The target here is a DUF3263 domain-containing protein from Mycolicibacterium, and the binder is a nanobody, a single antibody domain of 113 residues. Binder residues are counted straight along the chain, not by an antibody numbering scheme.

Target sequence: MATLNDLEQRMLDLEREDWSTSPGGKELAIRERLGLRVMRYYQLLNRLITTEAALAYDPITVNRLLRIRDRRHEAREKARA

Starting design: QVQLQESGGGLVQPGGSLRLSCAASGTISSINAMGWYRQAPGKERELVASIFRSGRTYYAESVEGRFTISRDNVKNTLYLQMNSLKPEDTAMYYCRDVLSLSWGQGTQVTVSS

This is the structural model for those sequences.
């Protein structure tokens, strides 16, 4: 049974929070709560949301993040048309 | 990459049932997570149900208790059993490896009296 380590769980828990009204607050939380540089965090997050363990842990958050990935991909394809 | 083809949609009265099928071109037992999605006119696609390689399932709140996702690794097919259908369930339904970026053509489900 695949499970997430502590850091991976905390990354998804951080993503579950609403950052829409605090754009700088999320970057601070990444550094202060997780001890990660922002670029490293997003590298890890992008890989994490493609795993079964992440989807099983918090399917609502992971599916939201995957939908954002899909929208960015679709927008890129439309711009090329 | 496994290619998937949806089928089984149709017109049904409220309260009715349909079973959607998703036939795979390759082995689905190795796919970590598969899902059914739907898109109603004017809305974004939404995840309806998913099933993991482990057998664990997830359902959107709007369909919990009415829809059942399953897969048959021998027949290499994913299913969505839809019971107690409502007009709000009217949409184009898609199946997909959750991690894929591409979509099939889908199968239309229309719930109308």
């Amino acid at each position: 049974m695949a499970t997430l380590n502590d850091l991976e769980q905390r990354m998804l828990d951080l993503e579950r929070e609403d950052w829409s009204t605090s754009p700088g607050g999320k970057e601070l939380a990444i550094r202060e709560r997780l001890g990660l540089r922002v670029m490293r965090y997003y590298q890890l997050l992008n890989r994490l949301i493609t795993t079964e363990a992440a989807l099983a842990y918090d399917p609502i958050t992971v599916n939201r993040l995957l939908r954002i990935r899909d929208r960015r991909h679709e927008a890129r394809e439309k711009a090329r048309a | 990459q496994v290619q998937l083809q949806e089928s089984g949609g149709g017109l049904v009265q409220p309260g009715g049932s349909l079973r959607l099928s998703c036939a795979a071109s390759g082995t689905i037992s190795s796919i970590n997570a598969m899902g059914w999605y739907r898109q109603a006119p004017g809305k974004e696609r939404e995840l309806v149900a998913s099933i993991f390689r482990s057998g664990r399932t997830y359902y959107a709140e709007s369909v919990e208790g009415r829809f059942t996702i399953s897969r048959d690794n021998v027949k290499n097919t994913l299913y969505l059993q839809m019971n107690s259908l409502k007009p709000e369930d009217t949409a184009m339904y898609y199946c997909r490896d959750v991690l894929s970026l591409s979509w099939g053509q889908g199968t239309q489900v229309t719930v109308s009296s």

The starting design sits across target helices, with the loop residues T50 and T51 at one edge. In CDR2, F52 lies against E52, L55 and A56 of the target, S54 hydrogen-bonds to E52, the side chain of R56 hydrogen-bonds to the backbone of A56, and Y58 rests on I60. In CDR3, R96 forms a salt bridge with the target's D70 while sitting close to the like-charged R69. V98 meets L55, L99 touches T50, and L101 lies over R69 and H73. The backbones of L99 and S100 both hydrogen-bond to R69. From the framework, L47 covers N63 and E44 pairs with R67.

All the structures and outcomes below are computed; no experiment has checked them.

Each trial mutates the working design, meaning the best design so far. Before reading an outcome, try to guess it from the chemistry.

## Trial 1: positions 31 and 101

We assess I to L at position 31 together with L to G at position 101; the binder is predicted to underperform the working design. Position 31, in CDR1, has no steady contact with the target to begin with. Position 101, in CDR3, does: its leucine covers the target's R69 and H73. Glycine has no side chain to do that job, which may be why the pair falls short, though the two mutations are not separated. The model does not place this variant reliably, so its new contacts can't be read. The starting design remains the working design.

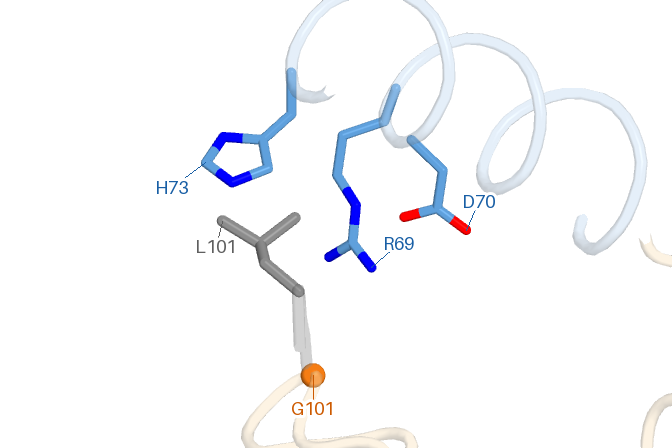
Close-up of L to G at position 101, laid onto the earlier design's pose, with the old side chain in gray, the new one in orange and the target's R69, D70 and H73 in blue. Dashes in these pictures mark polar contacts in a single prediction; the description keeps to bonds found in a majority of the models.

## Trial 2: positions 52, 99 and 100

Carrying F to L at position 52, L to F at position 99 and S to G at position 100, the complex with the target is predicted to be far more stable than with the working design. L52 keeps the contacts F52 had, with the target's E52, L55 and A56. G100 keeps its backbone hydrogen bond to R69. The widest change is at position 99, where leucine touched only T50: F99 now reaches I49, T50, T51, E52, L55 and L66, and its backbone still bonds to R69. The larger aromatic side chain plausibly helps by covering more greasy surface, but the three mutations came together and none can claim the gain. R53 also gains a backbone hydrogen bond to E52. All three mutations carry forward.

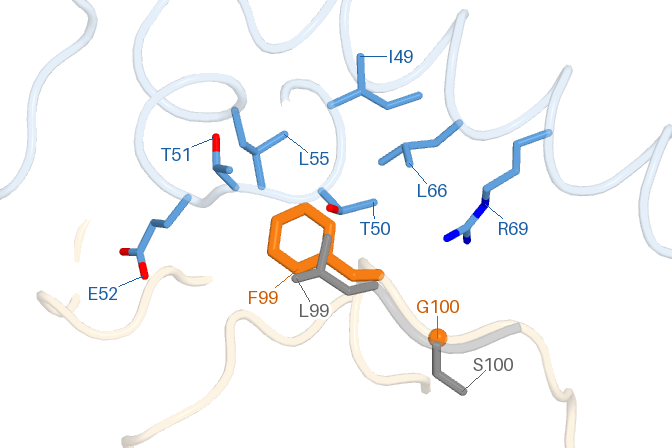
Close-up of L to F at position 99 and S to G at position 100, with the target's I49, T50, T51, E52, L55, L66 and R69.

## Trial 3: positions 52, 53 and 99

Introducing L to F at position 52, R to K at position 53 and F to Y at position 99 is predicted to decrease the binder's affinity for the target by a large margin. In the working design L52 sits on E52, L55 and A56, the backbone of R53 bonds to E52, and F99 fills the broad patch from I49 to L66. Tyrosine is phenylalanine plus a hydroxyl, and that polar group may be unwelcome among L55, L66 and I49. This is only one candidate among three mutations, and the variant's position on the target is too uncertain to show what was lost. The working design is unchanged.

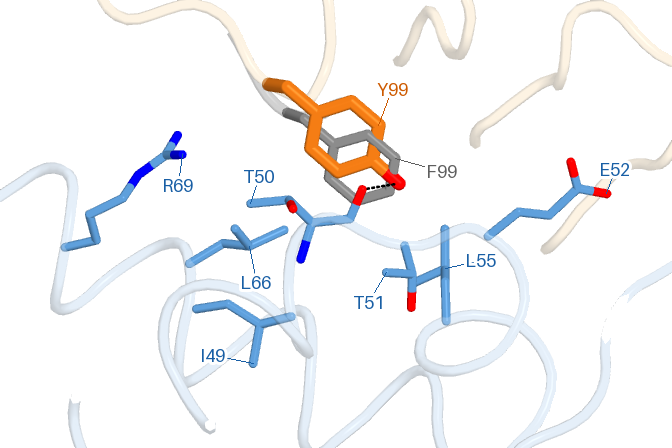
Close-up of F to Y at position 99, with the target's I49, T50, T51, E52, L55, L66 and R69.

## Trial 4: positions 54 and 58

We assess S to Y at position 54 with Y to F at position 58; the binder is predicted to perform about like the working design. S54 only grazes the target's E52, whereas Y54 turns to M1. At position 58, tyrosine rests on P59, and phenylalanine covers P59 and I60. Elsewhere N32 comes to lie against E52, and W103 gains a hydrogen bond to E74. That is more contact for no predicted benefit, and the contacts don't say why. Neither mutation is kept.

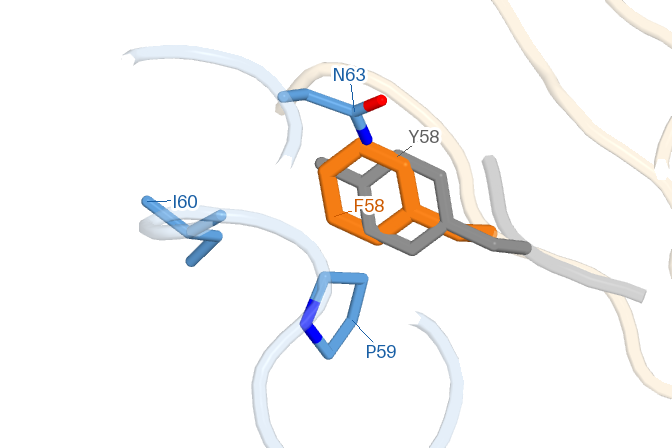
Close-up of Y to F at position 58, with the target's P59, I60 and N63.

## Trial 5: positions 52 and 98

Carrying L to F at position 52 and V to L at position 98, the complex is predicted to be far less stable than with the working design. L52 lies on E52, L55 and A56 of the target, while V98 makes only light contact with L55, N63, L66 and R69. Both mutations add bulk, and an interface already fitted around smaller side chains may not have room for it. The model gives no dependable placement to confirm this, and the pair can't be split. L52 and V98 stay.

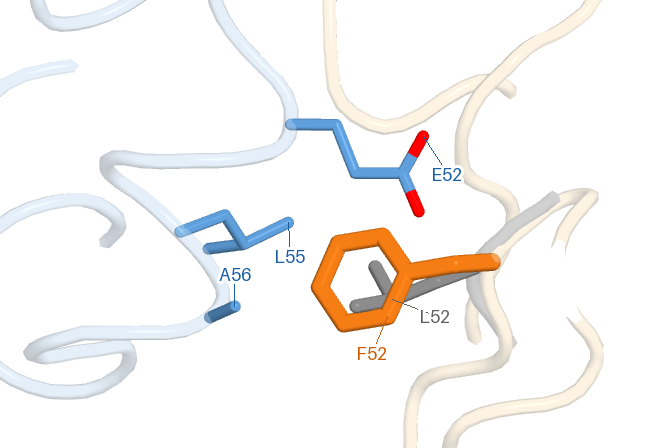
Close-up of L to F at position 52, with the target's E52, L55 and A56.

## Trial 6: position 32

Introducing N to K at position 32 is predicted to leave the binder's affinity for the target about unchanged. N32, in CDR1, has no steady contact in the working design. K32 comes just within reach of the target's E52, an opposite charge, but R53 loses its backbone hydrogen bond to the same residue. A small gain and a small loss may simply cancel. The mutation is not carried forward.

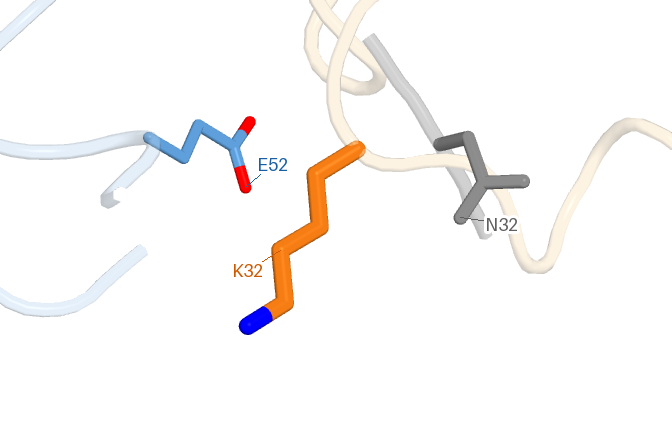
Close-up of N to K at position 32, with the target's E52.

## Trial 7: positions 53 and 99

We assess R to H at position 53 and F to N at position 99; the binder is predicted to underperform the working design by a wide margin. R53 holds E52 through its backbone, and F99 covers the target's I49, T50, T51, E52, L55 and L66. Asparagine is smaller and polar, so it would be expected to cover that greasy patch poorly. The histidine at position 53 may contribute too, and the variant's contacts can't be trusted enough to tell. Both original residues stay.

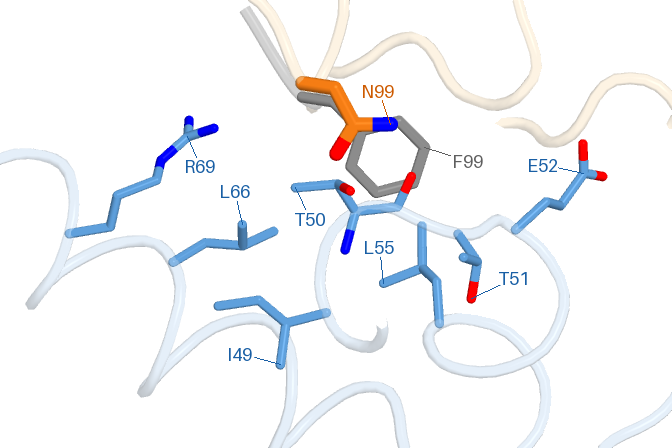
Close-up of F to N at position 99, laid onto the earlier design's pose, with the target's I49, T50, T51, E52, L55, L66 and R69.

## Trial 8: positions 58, 96 and 99

Carrying Y to L at position 58, R to D at position 96 and F to L at position 99, the complex is predicted to be far less stable than with the working design. Y58 rests on the target's P59, F99 covers its broad patch, and R96 pairs with D70 despite having R69 close by. Aspartate at position 96 would set a negative charge near D70 where a positive one had been, a likely source of trouble. The other two mutations may share the blame, and no settled arrangement emerges for inspection. The working design stands.

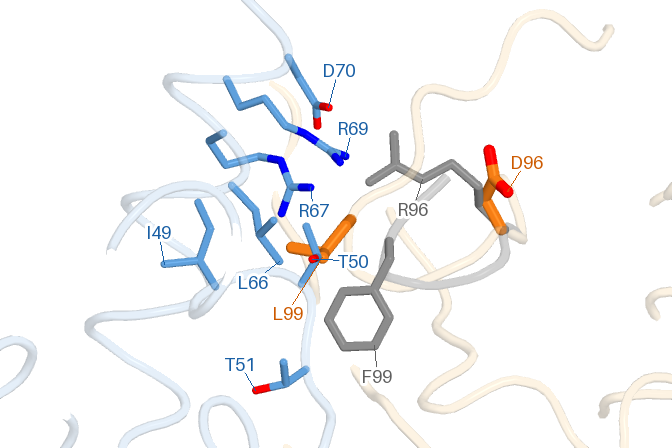
Close-up of F to L at position 99 and R to D at position 96, laid onto the earlier design's pose, with the target's I49, T50, T51, L66, R67, R69 and D70.

## Trial 9: positions 56 and 58

Introducing R to M at position 56 and Y to I at position 58 is predicted to increase the binder's affinity for the target. R56 had only a marginal contact with A56, while M56 lies firmly against it. Y58 rested on P59; I58 touches both P59 and L55. Two aliphatic side chains probably suit this greasy stretch of the target better than a charged one and a tyrosine, though the trial doesn't show how much each contributes. Both mutations carry forward.

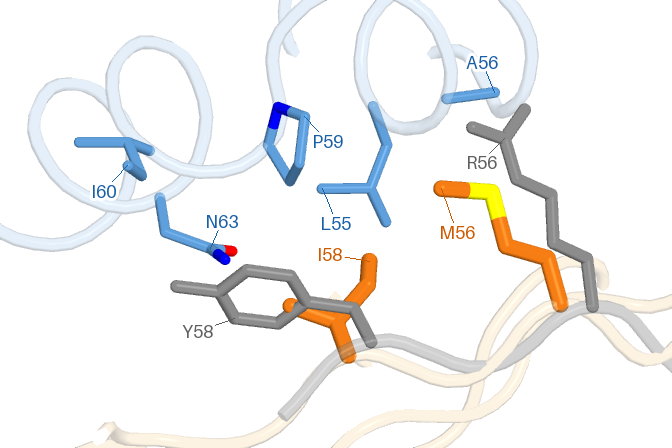
Close-up of Y to I at position 58 and R to M at position 56, with the target's L55, A56, P59, I60 and N63.

## Trial 10: positions 52, 96 and 98

We assess L to R at position 52, R to K at position 96 and V to Y at position 98; the binder is predicted to fall far short of the working design. L52 lies on E52, L55 and A56. Arginine could in principle attract E52, but it is a poor replacement for leucine against L55 and A56, which may explain part of the loss. Lysine keeps the positive charge at position 96, and tyrosine is much larger than the valine at position 98. With three mutations and no trustworthy placement, their effects can't be disentangled. None is kept.

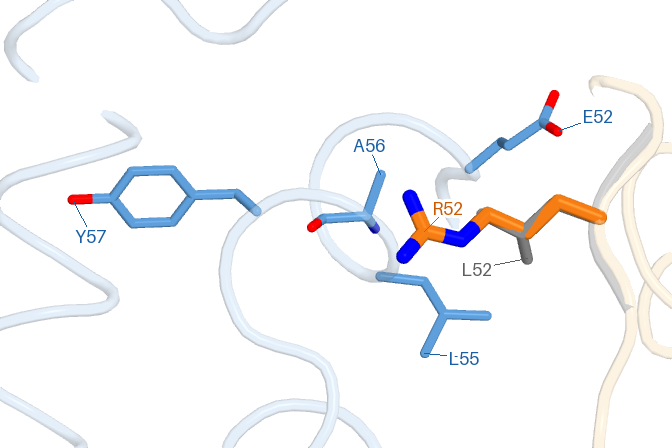
Close-up of L to R at position 52, laid onto the earlier design's pose, with the target's E52, L55, A56 and Y57.

## Trial 11: positions 52, 99 and 100

Carrying L to F at position 52, F to L at position 99 and G to S at position 100, the complex is predicted to be far less stable than with the working design. These mutations put back the starting design's residues at all three positions, now alongside M56 and I58. The result agrees with Trial 2, where the opposite changes brought a large predicted gain. Losing the broad aromatic contact of F99 is a reasonable suspect, but the three again move together, and the variant's own contacts are unclear. L52, F99 and G100 stay.

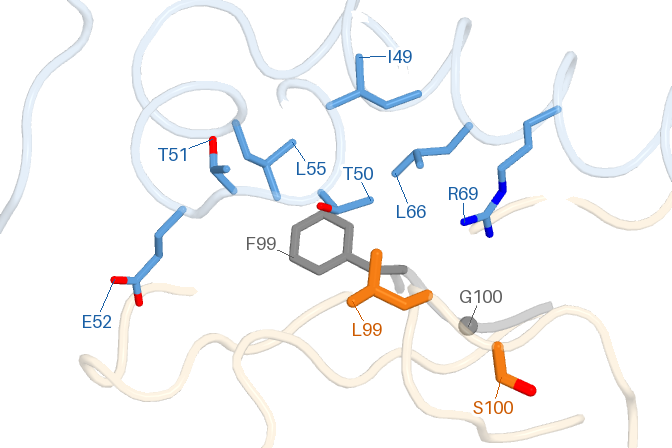
Close-up of F to L at position 99 and G to S at position 100, with the target's I49, T50, T51, E52, L55, L66 and R69.

## Trial 12: position 96

Introducing R to E at position 96 is predicted to decrease the binder's affinity for the target greatly. This mutation stands alone, so the effect belongs to it. R96 forms a salt bridge with the target's D70 and tolerates R69 nearby. Glutamate reverses the charge, so attraction to D70 likely becomes repulsion. A glutamate might have paired with R69 instead, but the model finds no reliable arrangement in which to look for that. R96 stays.

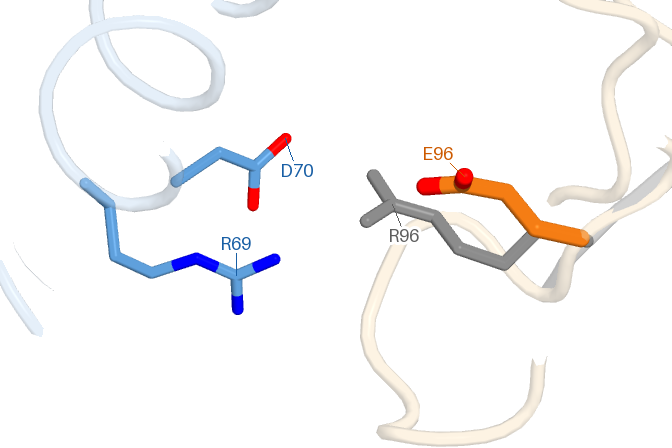
Close-up of R to E at position 96, laid onto the earlier design's pose, with the target's R69 and D70.

## Trial 13: positions 32, 54 and 101

We assess N to D at position 32, S to R at position 54 and L to F at position 101; the binder is predicted to underperform the working design. D32 still lies against the target's E52, now with two negative charges close together. F101 keeps the contacts of L101 with R69 and H73. At position 54, serine's backbone hydrogen bond to E52 disappears, and arginine only skims M1 and E52. That lost bond may be part of the cost, but the trial doesn't isolate it. All three mutations are dropped.

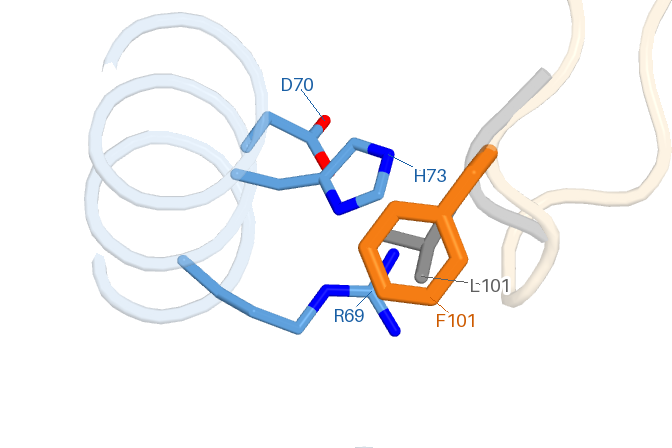
Close-up of L to F at position 101, with the target's R69, D70 and H73.

## Trial 14: position 32

Carrying N to E at position 32, the complex is predicted to be more stable than with the working design. Like N32, E32 lies against the target's E52, but it brings a like charge close, which by itself should be unfavorable. Meanwhile the neighboring R53 gains a salt bridge with E52. That could offset the repulsion, though the contacts alone don't settle why the design improves. E32 carries forward.

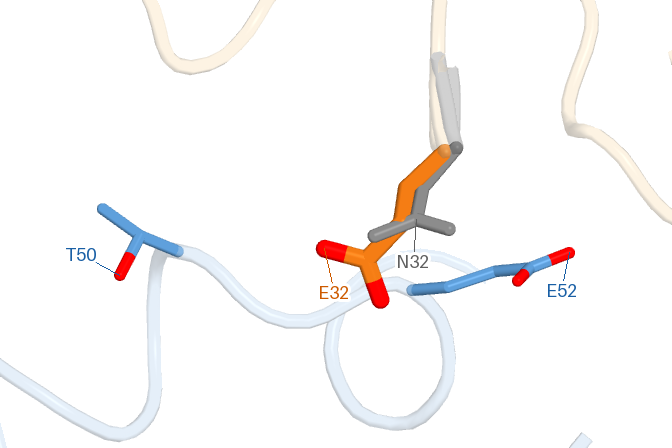
Close-up of N to E at position 32, with the target's T50 and E52.

## Trial 15: positions 52, 96 and 98

Introducing L to F at position 52, R to N at position 96 and V to L at position 98 is predicted to decrease the binder's affinity for the target greatly. The first and last of these also appeared together in Trial 5, with a similarly large loss. Asparagine at position 96 adds a further problem: it has no charge, so it can't keep the salt bridge with D70. How the loss divides among the three is unknown, and the variant has no well-defined placement. The working design is unchanged.

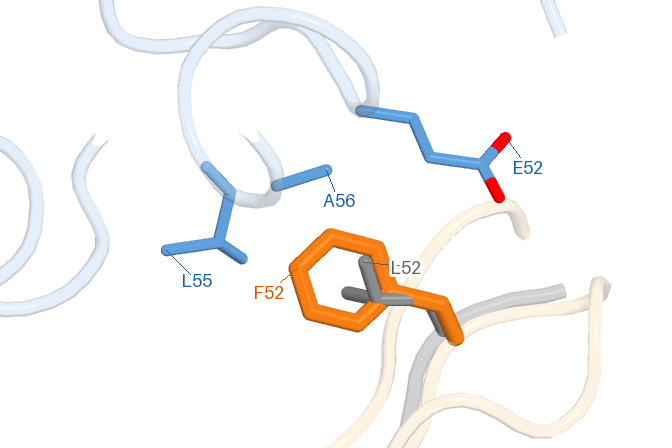
Close-up of L to F at position 52, laid onto the earlier design's pose, with the target's E52, L55 and A56.

## Trial 16: position 53

We assess R to N at position 53; the binder is predicted to perform about like the working design. R53 meets the target's E52 twice, through a backbone hydrogen bond and a side-chain salt bridge. N53 keeps the first and loses the second. The salt bridge therefore seems to add little here, which also weakens it as an explanation for the gain in Trial 14. R53 stays.

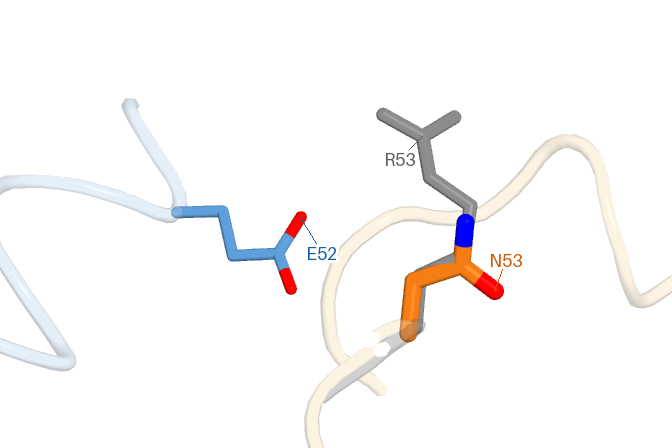
Close-up of R to N at position 53, with the target's E52.

## Trial 17: position 52

Carrying L to I at position 52, the complex is predicted to be less stable than with the working design. Isoleucine has the same atoms as leucine but branches closer to the backbone. I52 still lies on the target's E52 and L55 but no longer reaches A56, so side-chain shape, not greasiness alone, probably matters here. L52 stays.

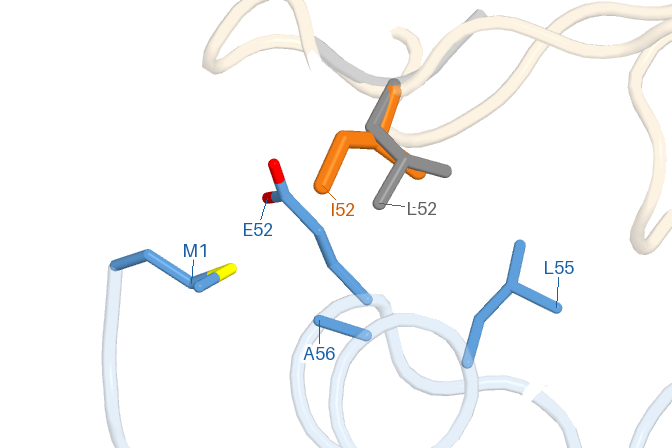
Close-up of L to I at position 52, with the target's M1, E52, L55 and A56.

## Trial 18: positions 32, 56 and 99

Introducing E to N at position 32, M to R at position 56 and F to L at position 99 is predicted to decrease the binder's affinity for the target by a large margin. Here the contacts can be read. L99 touches only T50, having given up T51, E52, L55 and L66, though its backbone still bonds to R69. N32 merely brushes E52, and R53 loses its salt bridge there. R56 trades methionine's contact with A56 for a side-chain hydrogen bond to that residue's backbone, and E44 gains a salt bridge with R67. The shrunken contact at position 99 is the likeliest main cost, but all three changes came at once. None is kept.

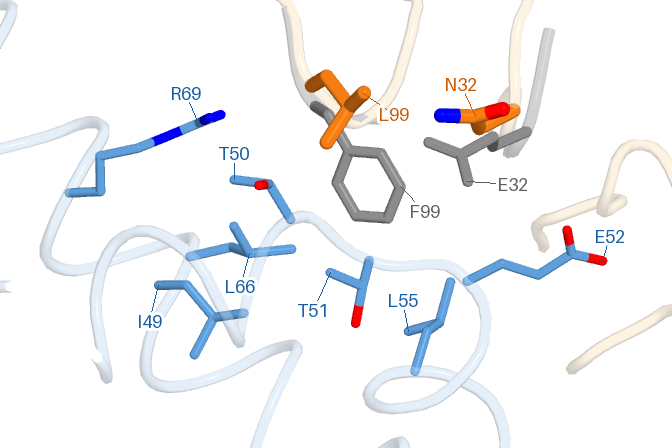
Close-up of F to L at position 99 and E to N at position 32, with the target's I49, T50, T51, E52, L55, L66 and R69.

## The final design

The best design overall is the one reached in Trial 14. It differs from the start by N to E at position 32, F to L at 52, R to M at 56, Y to I at 58, L to F at 99 and S to G at 100. It is predicted to be far better than the starting design, with a confidently modelled interface.

Final design: QVQLQESGGGLVQPGGSLRLSCAASGTISSIEAMGWYRQAPGKERELVASILRSGMTIYAESVEGRFTISRDNVKNTLYLQMNSLKPEDTAMYYCRDVFGLSWGQGTQVTVSS

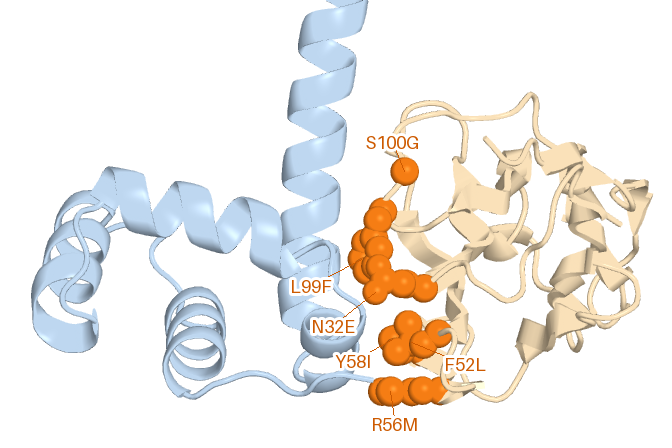
The whole final complex, with the target in pale blue, the binder in pale orange and the side chains that differ from the start as orange spheres.

## What this target wants from a binder

The predictions favor a greasy center flanked by a few polar anchors. At position 52, they favor leucine against E52, L55 and A56. Isoleucine alone is worse, while phenylalanine and arginine appear only in losing combinations. At position 99, they favor phenylalanine across T50, T51, E52, L55 and L66. Tyrosine, asparagine and leucine all accompany large losses, though never as lone mutations. Methionine at 56 and isoleucine at 58 suit A56, L55 and P59, with the credit shared between them.

Position 96 calls for arginine facing D70. Glutamate alone is strongly disfavored, and aspartate, asparagine and lysine fail only in company. Keep valine at 98, since leucine and tyrosine there appear only in poor combinations, and keep leucine at 101 over R69 and H73, with the same caution. Glycine at 100 came in with a winning group and supplies a backbone bond to R69.

Around E52, the predictions favor glutamate at 32, for reasons the contacts leave open. Position 53 tolerates asparagine as well as arginine, so its backbone bond may matter more than its charge. Serine at 54 is a safe choice. Above all, avoid shrinking the aromatic contact at 99 or reversing the charge at 96, and test mutations singly when the aim is to learn which one matters.